Researcher: Our nanobody covers a patch of strands and adjoining loops on a bacterial thioesterase domain-containing protein, a surface mixing tryptophans and aliphatic side chains with charged ones.

The target is: MTTEPVALTVDTINAVVQSSFPGSSHICHEIGDNYAVTRLEVDDAHIRPGGYVSGPTQFGAADAALWYACFAALGRIEQMALTSELSIRFLRPAIGKVVWARADVDIMTRRSIVGTVQVWMDDDLDRITATAQGTYAIPLAK

The starting nanobody is: DVQLQASGGGSVQAGGSLRLSCVASQNDVSKYRMGWYRQVPGSQRERVALIFTDLTTYAGSVEGRFTISRDNAKNSIYLQMNNLKPEDSAVYYCRAFRRKDYWGQGTQVTVSS

Here is the predicted structure of the unmutated complex.
């Protein structure tokens, strides 16, 4: 049995994520040519002492955004695209209600995707709270 | 480097409309935080509107009257300015930012009462 290609959209990505990772809070908000944007509504679980959004929360936003950007670059959902390396640099305190991340694919080879991520809060579009870069390993058909 | 060229300024009576354009020298303007700033001589440059991804933000003084947009095919952003007021008179600069700031040379908007 073969399957028809599924249209790559925000809705199809989020349906797969909810099925495979129930309870995941990092929603794919936008997908485009070699990029993706994630959205996370902040709650108490995301806050560290001092009222700031935690480093692990921002790291998760960056990781999710880059994963979705891999789908954009591949033109399909690939659940077995796995993080090989992801490093994050925290630049400013993250305070607010919504964590945004945008990942852009910089290089794609047969086996890997390398990209960069910007993280920001709410509508503060001129202020980055973190940057990240990472590599995803792409499974070969076999 | 990105080079930005702003245009579309001019003179208009209060209540009128203008549309500013900013063309970038690089493809894929969607990778940049882009926007419009304005300055009256002797004052600090003020943020008017920003666009990044499908998100926008506006200064409170222009919200509801101005609309920023991006056309990736034309490597451009625009500022539609409606219901203009004399206090909107300024030189308007476009900005692109990813790691460095890039600024256009500006275009004058003059609103007479």
């Amino acid at each position: 049995m073969t399957t028809e290609p599924v249209a790559l959209t925000v809705d199809t990505i989020n349906a797969v994520v909810q099925s495979s990772f129930p309870g995941s809070s990092h929603i794919c908000h936008e997908i485009g040519d070699n990029y993706a944007v994630t959205r996370l509504e902040v709650d108490d679980a995301h806050i560290r002492p001092g009222g700031y959004v935690s480093g692990p929360t921002q790291f998760g936003a960056a990781d999710a955004a880059l994963w979705y950007a891999c789908f954009a670059a591949l033109g399909r959902i690939e659940q077995m695209a796995l993080t090989s390396e992801l490093s994050i640099r925290f630049l400013r305190p993250a305070i607010g209600k919504v964590v945004w991340a945008r990942a852009d694919v910089d290089i794609m080879t047969r086996r890997s995707i390398v990209g960069t991520v910007q993280v920001w809060m709410d509508d503060d579009l001129d202020r980055i709270t973190a940057t990240a870069q990472g590599t995803y390993a792409i499974p070969l058909a076999k | 480097d990105v080079q930005l060229q702003a245009s579309g300024g001019g003179s208009v009576q209060a209540g009128g409309s203008l549309r500013l354009s900013c063309v970038a020298s690089q493809n894929d303007v969607s990778k940049y935080r882009m926007g419009w700033y304005r300055q009256v001589p002797g004052s600090q440059r003020e943020r008017v509107a920003l666009i990044f991804t499908d998100l926008t933000t506006y200064a409170g003084s222009v919200e509801g009257r101005f609309t920023i947009s991006r056309d990736n095919a034309k490597n451009s952003i625009y500022l539609q300015m409606n219901n203009l007021k004399p206090e909107d008179s300024a030189v308007y600069y476009c900005r692109a930012f990813r790691r460095k700031d890039y600024w256009g040379q500006g275009t004058q908007v003059t609103v007479s009462s």

Modeller: All structures and binding changes here come from computed predictions, not measurements. Numbering runs sequentially along each chain, without an antibody scheme, and mutations are always in the binder.

Researcher: In CDR2, L50 rests against target L125 and D126, and F52 against target R102 and W120. Would L50F with F52T be worth keeping?

Modeller: No, predicted binding falls sharply, and no reliable pose emerges. Crowding at 50 or losing the ring at 52 could be responsible.

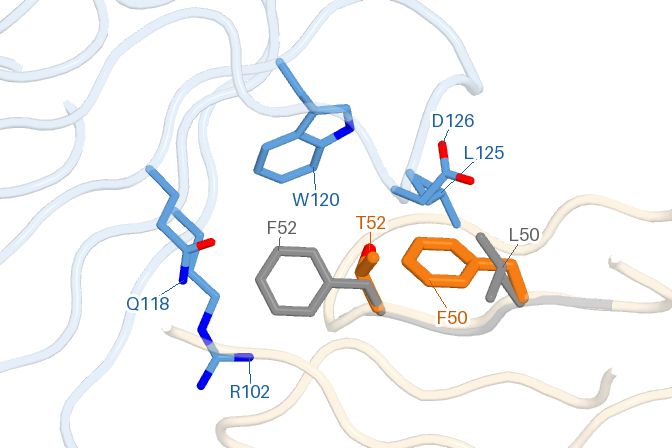
L50F and F52T overlaid on the earlier pose near target R102, W120, L125 and D126, with old side chains gray, new ones orange and target residues blue. Dashes in these pictures mark polar contacts in a single prediction; only those that persist from model to model count as bonds in the text.

Researcher: S30 in CDR1 hydrogen-bonds through its backbone to target R102. Is S30G better, worse or equivalent?

Modeller: A better binder, by prediction, and the new baseline. That bond stays, while binder K31 gains a backbone bond to target Q118 and binder R33 bonds to target D126's backbone. Glycine's flexibility may let the loop settle, although binder D28 now approaches the like-charged target D104.

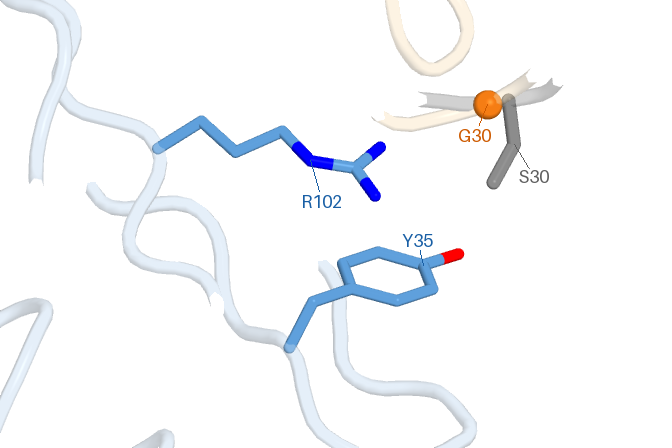
S30G beside target Y35 and R102.

Researcher: F52 now contacts target R102, Q118, W120 and L125, while nearby L55 lies against target W100, W120 and L125. What is your estimate for F52Y with L55N?

Modeller: It likely impairs binding, so the baseline stands. Y52 loses target Q118, and N55 loses both tryptophans. Added polarity probably suits this greasy patch poorly, though either mutation could be the cause.

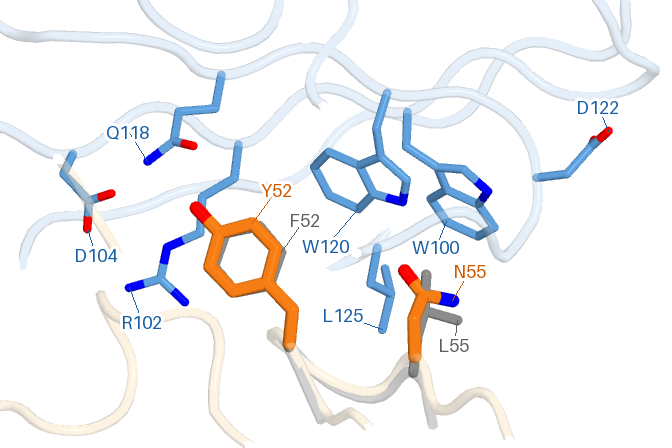
F52Y and L55N among target W100, R102, Q118, W120 and L125.

Researcher: T53 touches target V37, and F97 in CDR3 touches target D126. Might T53D with F97H bind more poorly?

Modeller: Yes, much poorer binding is expected, with no dependable pose. Aspartate may be unwelcome beside valine and near target E30, but histidine's share is unknown.

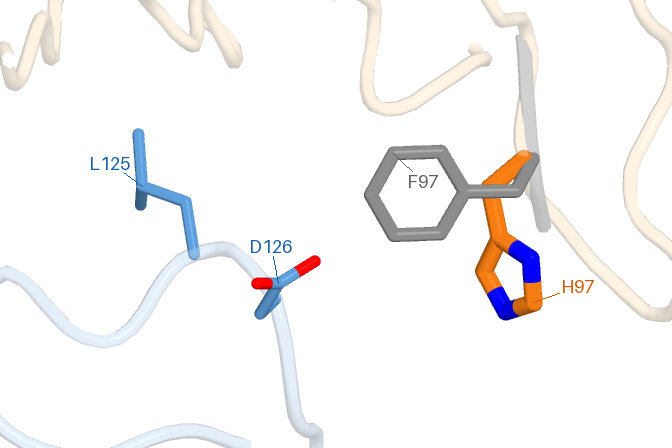
F97H overlaid on the earlier pose near target L125 and D126.

Researcher: T56 only grazes target L125, and R98 in CDR3 hydrogen-bonds to target T116. Should we adopt T56F with R98Y?

Modeller: No, modelled binding declines. F56 still only grazes, while Y98 keeps the bond and meets target Q118. Binder R33 and F97 lose contacts with target D126, and binder F52 with target Q118. Removing a positive charge near target D104 and D106 may contribute.

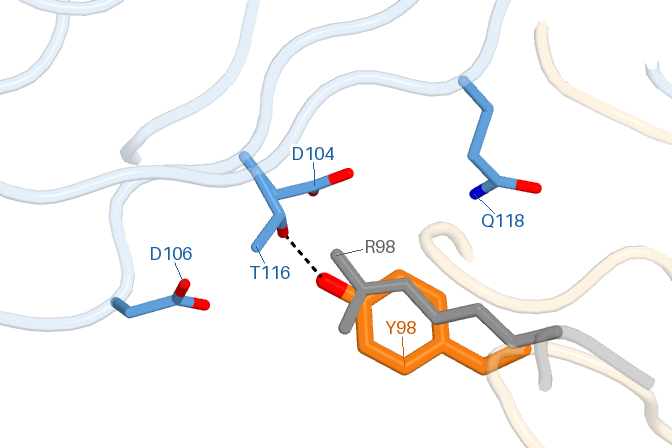
R98Y near target D104, D106, T116 and Q118.

Researcher: How do you rate D28L with R98G, replacing the acid near target D104 and the arginine bonded to target T116?

Modeller: A far worse binder in the prediction. L28 has no lasting contact, G98 merely brushes target Q118, and binder K31, R33 and Y37 lose hydrogen bonds. Losing arginine's reach plausibly outweighs any relief of repulsion.

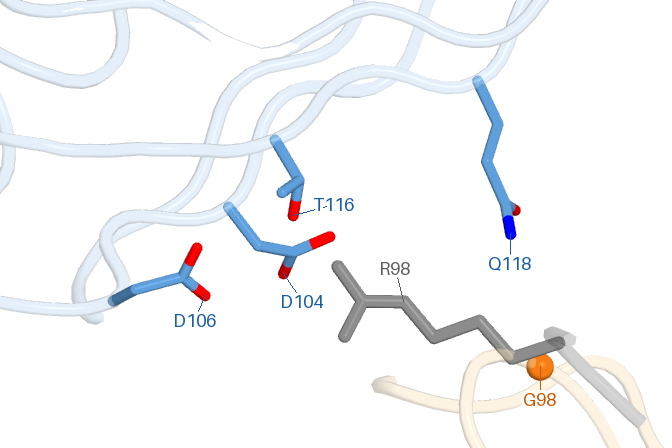
R98G near target D104, D106, T116 and Q118.

Researcher: R33 in CDR1 bonds to target Q118 and the backbone of target L125 and D126, and leans on target I128. Does R33K improve, impair or maintain binding?

Modeller: It likely impairs it severely, leaving no trustworthy pose. Charge is conserved, so arginine's flat tip, which donates hydrogen bonds in several directions, is probably what matters.

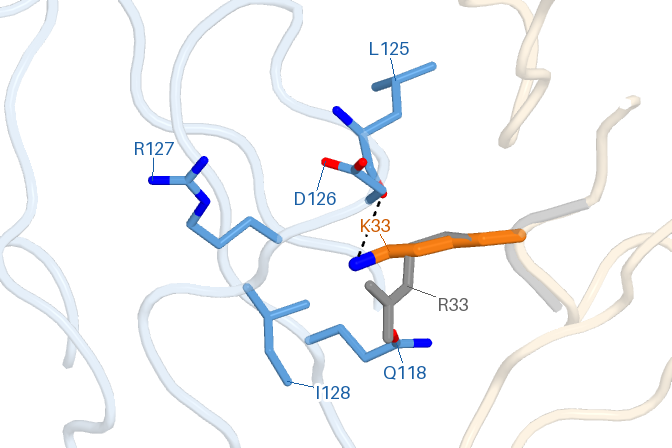
R33K near target Q118, L125, D126 and I128.

Researcher: G30 has its backbone bond to target R102, and F52 sits between target R102, Q118, W120 and L125. Would you expect G30T with F52K to weaken binding?

Modeller: Yes, a large loss is expected, and the pose becomes uncertain. Threonine could constrain the loop, while lysine puts a positive charge beside target R102. Their effects cannot be separated.

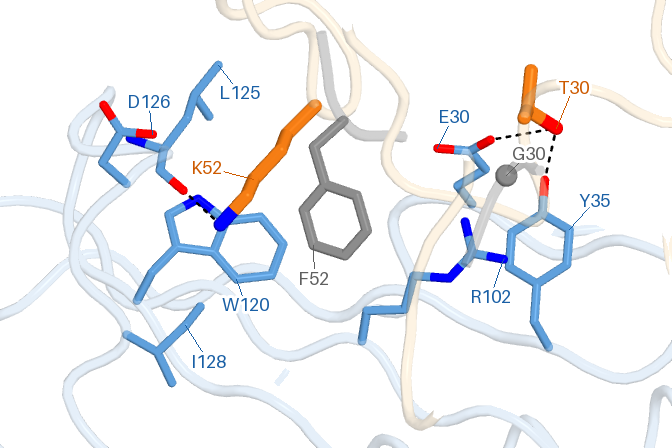
G30T and F52K near target Y35, R102, W120 and L125.

Researcher: T53 contacts target V37, and T56 skims target L125. Are T53Q and T56L worth keeping?

Modeller: No, predicted binding drops steeply, without a convincing pose. Both replace small, branched threonines with longer side chains, which may disturb CDR2's fit.

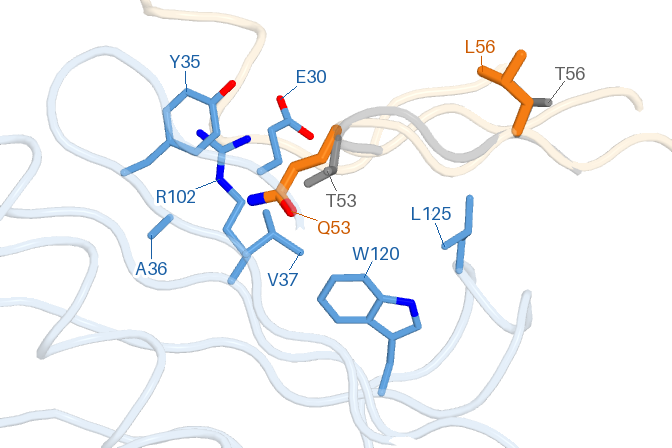
T53Q and T56L overlaid on the earlier pose near target E30, V37, R102 and L125.

Researcher: K31's backbone bonds to target Q118. D54 in CDR2 bonds to target H29 and, through its backbone, to the like-charged target E30. How does K31R with D54S compare?

Modeller: It is a better predicted binder and becomes the baseline. R31 keeps its bond, lies against target D104, bonds to target V105's backbone and forms a salt bridge with target D106, as binder R98 now does too. S54 hydrogen-bonds to target E30 without the repulsion. Both changes seem to suit this acidic surface, but neither earns the credit alone.

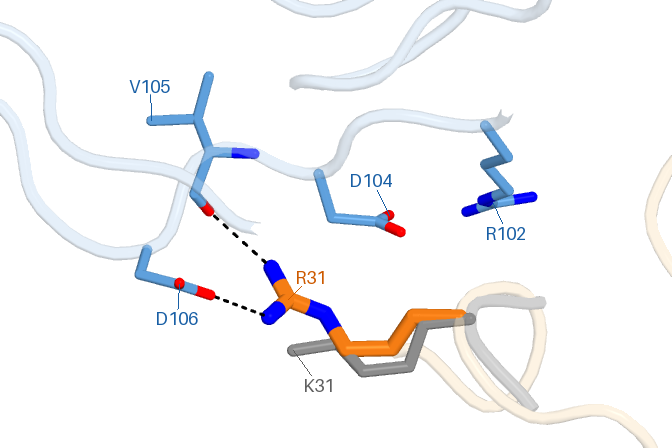
K31R beside target R102, D104, V105 and D106.

Researcher: F97 rests on target D126, and R99 scarcely reaches target T116. What would you estimate for F97A with R99N?

Modeller: It likely improves binding, and both carry into the baseline. A97 just brushes target Q118, and N99 makes no stable contact. The contacts do not explain the gain.

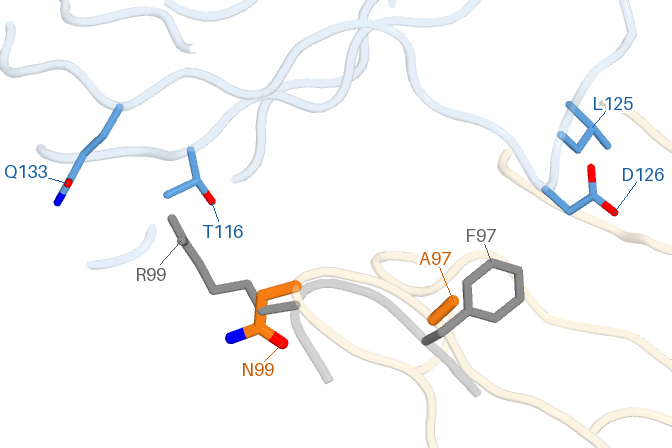
F97A and R99N near target T116, L125, D126 and Q133.

Researcher: D28 remains near target D104, and L50 against target L125 and D126. Might D28E with L50N bind more poorly?

Modeller: No, predicted binding is similar, and the baseline stays. E28 makes no regular contact. N50 still touches target L125 and hydrogen-bonds to target D126, which also engages binder R33, R47 and R95. Binder L55 loses target L125, so polar gains may offset lost packing.

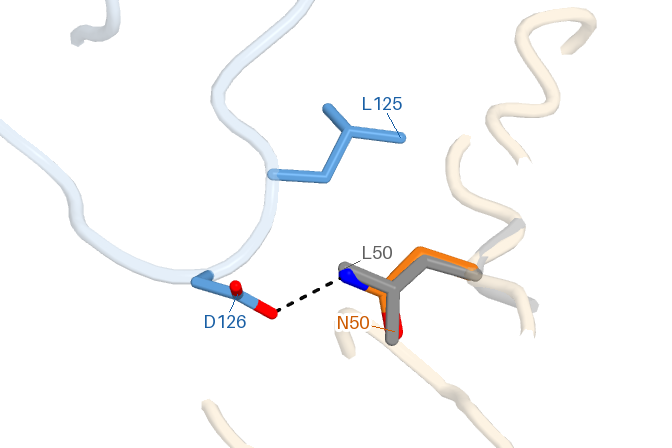
L50N beside target L125 and D126.

Researcher: Y32 in CDR1 has no persistent target contact. Would Y32L be worth adopting?

Modeller: Not especially; computed binding barely changes, so it is set aside. L32 also stays clear of the target, which probably explains the tolerance despite small shifts in other contacts.

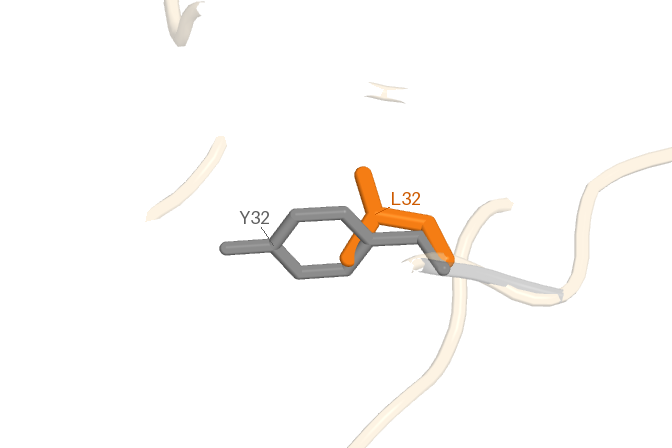
Y32L, with no target residue close enough to draw.

Researcher: F52 still nestles among target R102, Q118, W120 and L125. How would you evaluate F52M?

Modeller: A far worse binder, as modelled. Methionine touches the same residues, while binder T53 loses target R102 and bonds to target E30, and binder R98 switches from target D106 to D104. A rigid, flat ring probably fits against arginine and tryptophan better than a flexible chain does.

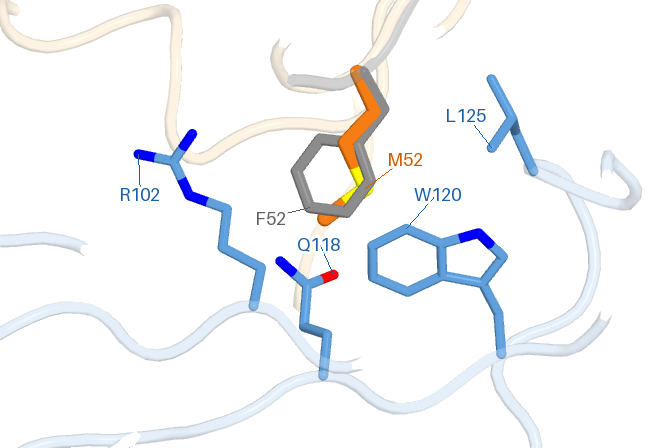
F52M among target R102, Q118, W120 and L125.

Researcher: R31 engages target D104, V105, D106 and Q118, whereas D101 in CDR3 has no steady partner. What is the likely effect of R31Q with D101E?

Modeller: It likely maintains binding, leaving the baseline in place. Q31 retains only target D104 and the backbone bond to target Q118, and E101 stays unengaged. Binder D28 no longer sits near target D104, perhaps compensating for the lost salt bridge.

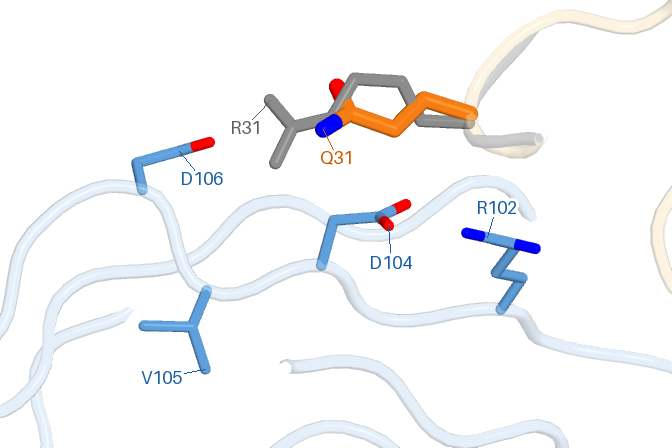
R31Q beside target R102, D104, V105 and D106.

Researcher: V29 in CDR1 has no consistent contact. Might V29I with R31Q, again replacing the arginine that bridges to target D106, bind more poorly?

Modeller: No, it should bind similarly, and the baseline holds. I29 gains no contact, and Q31 keeps just the backbone bond to target Q118. That suggests this salt bridge is dispensable.

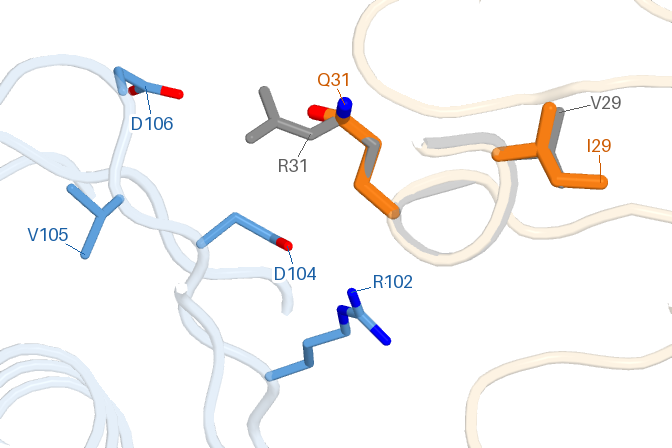
V29I and R31Q near target R102, D104, V105 and D106.

Researcher: Which design is best overall?

Modeller: The one carrying S30G, K31R, D54S, F97A and R99N, predicted to bind far better than the start, with a confident interface.

Its sequence is: DVQLQASGGGSVQAGGSLRLSCVASQNDVGRYRMGWYRQVPGSQRERVALIFTSLTTYAGSVEGRFTISRDNAKNSIYLQMNNLKPEDSAVYYCRAARNKDYWGQGTQVTVSS

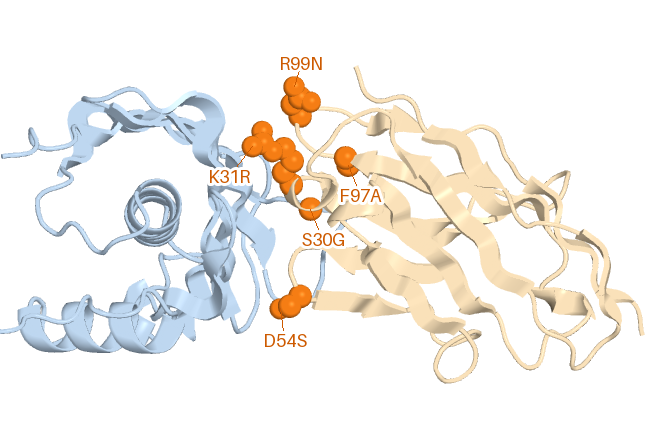
The final complex, with the target pale blue, the binder pale orange and side chains differing from the start as orange spheres.

Researcher: What does this target want from a binder?

Modeller: The predictions most clearly favor arginine at binder position 33, bonding to target Q118 and the L125 loop, phenylalanine at 52 against target R102 and W120, and glycine at 30. Less certainly, because these changed in pairs, they favor leucine at 55 on the target's tryptophans, threonine at 53, neutral serine at 54 beside target E30, and arginine at 98 reaching target D106 and T116. Alanine at 97 and asparagine at 99 help as a pair.

Binder positions 31 and 32 allow some variation, and 50 accepts asparagine. The predictions argue against lysine at 33, replacing phenylalanine at 52, and, more tentatively, adding bulk or negative charge around 53 to 56.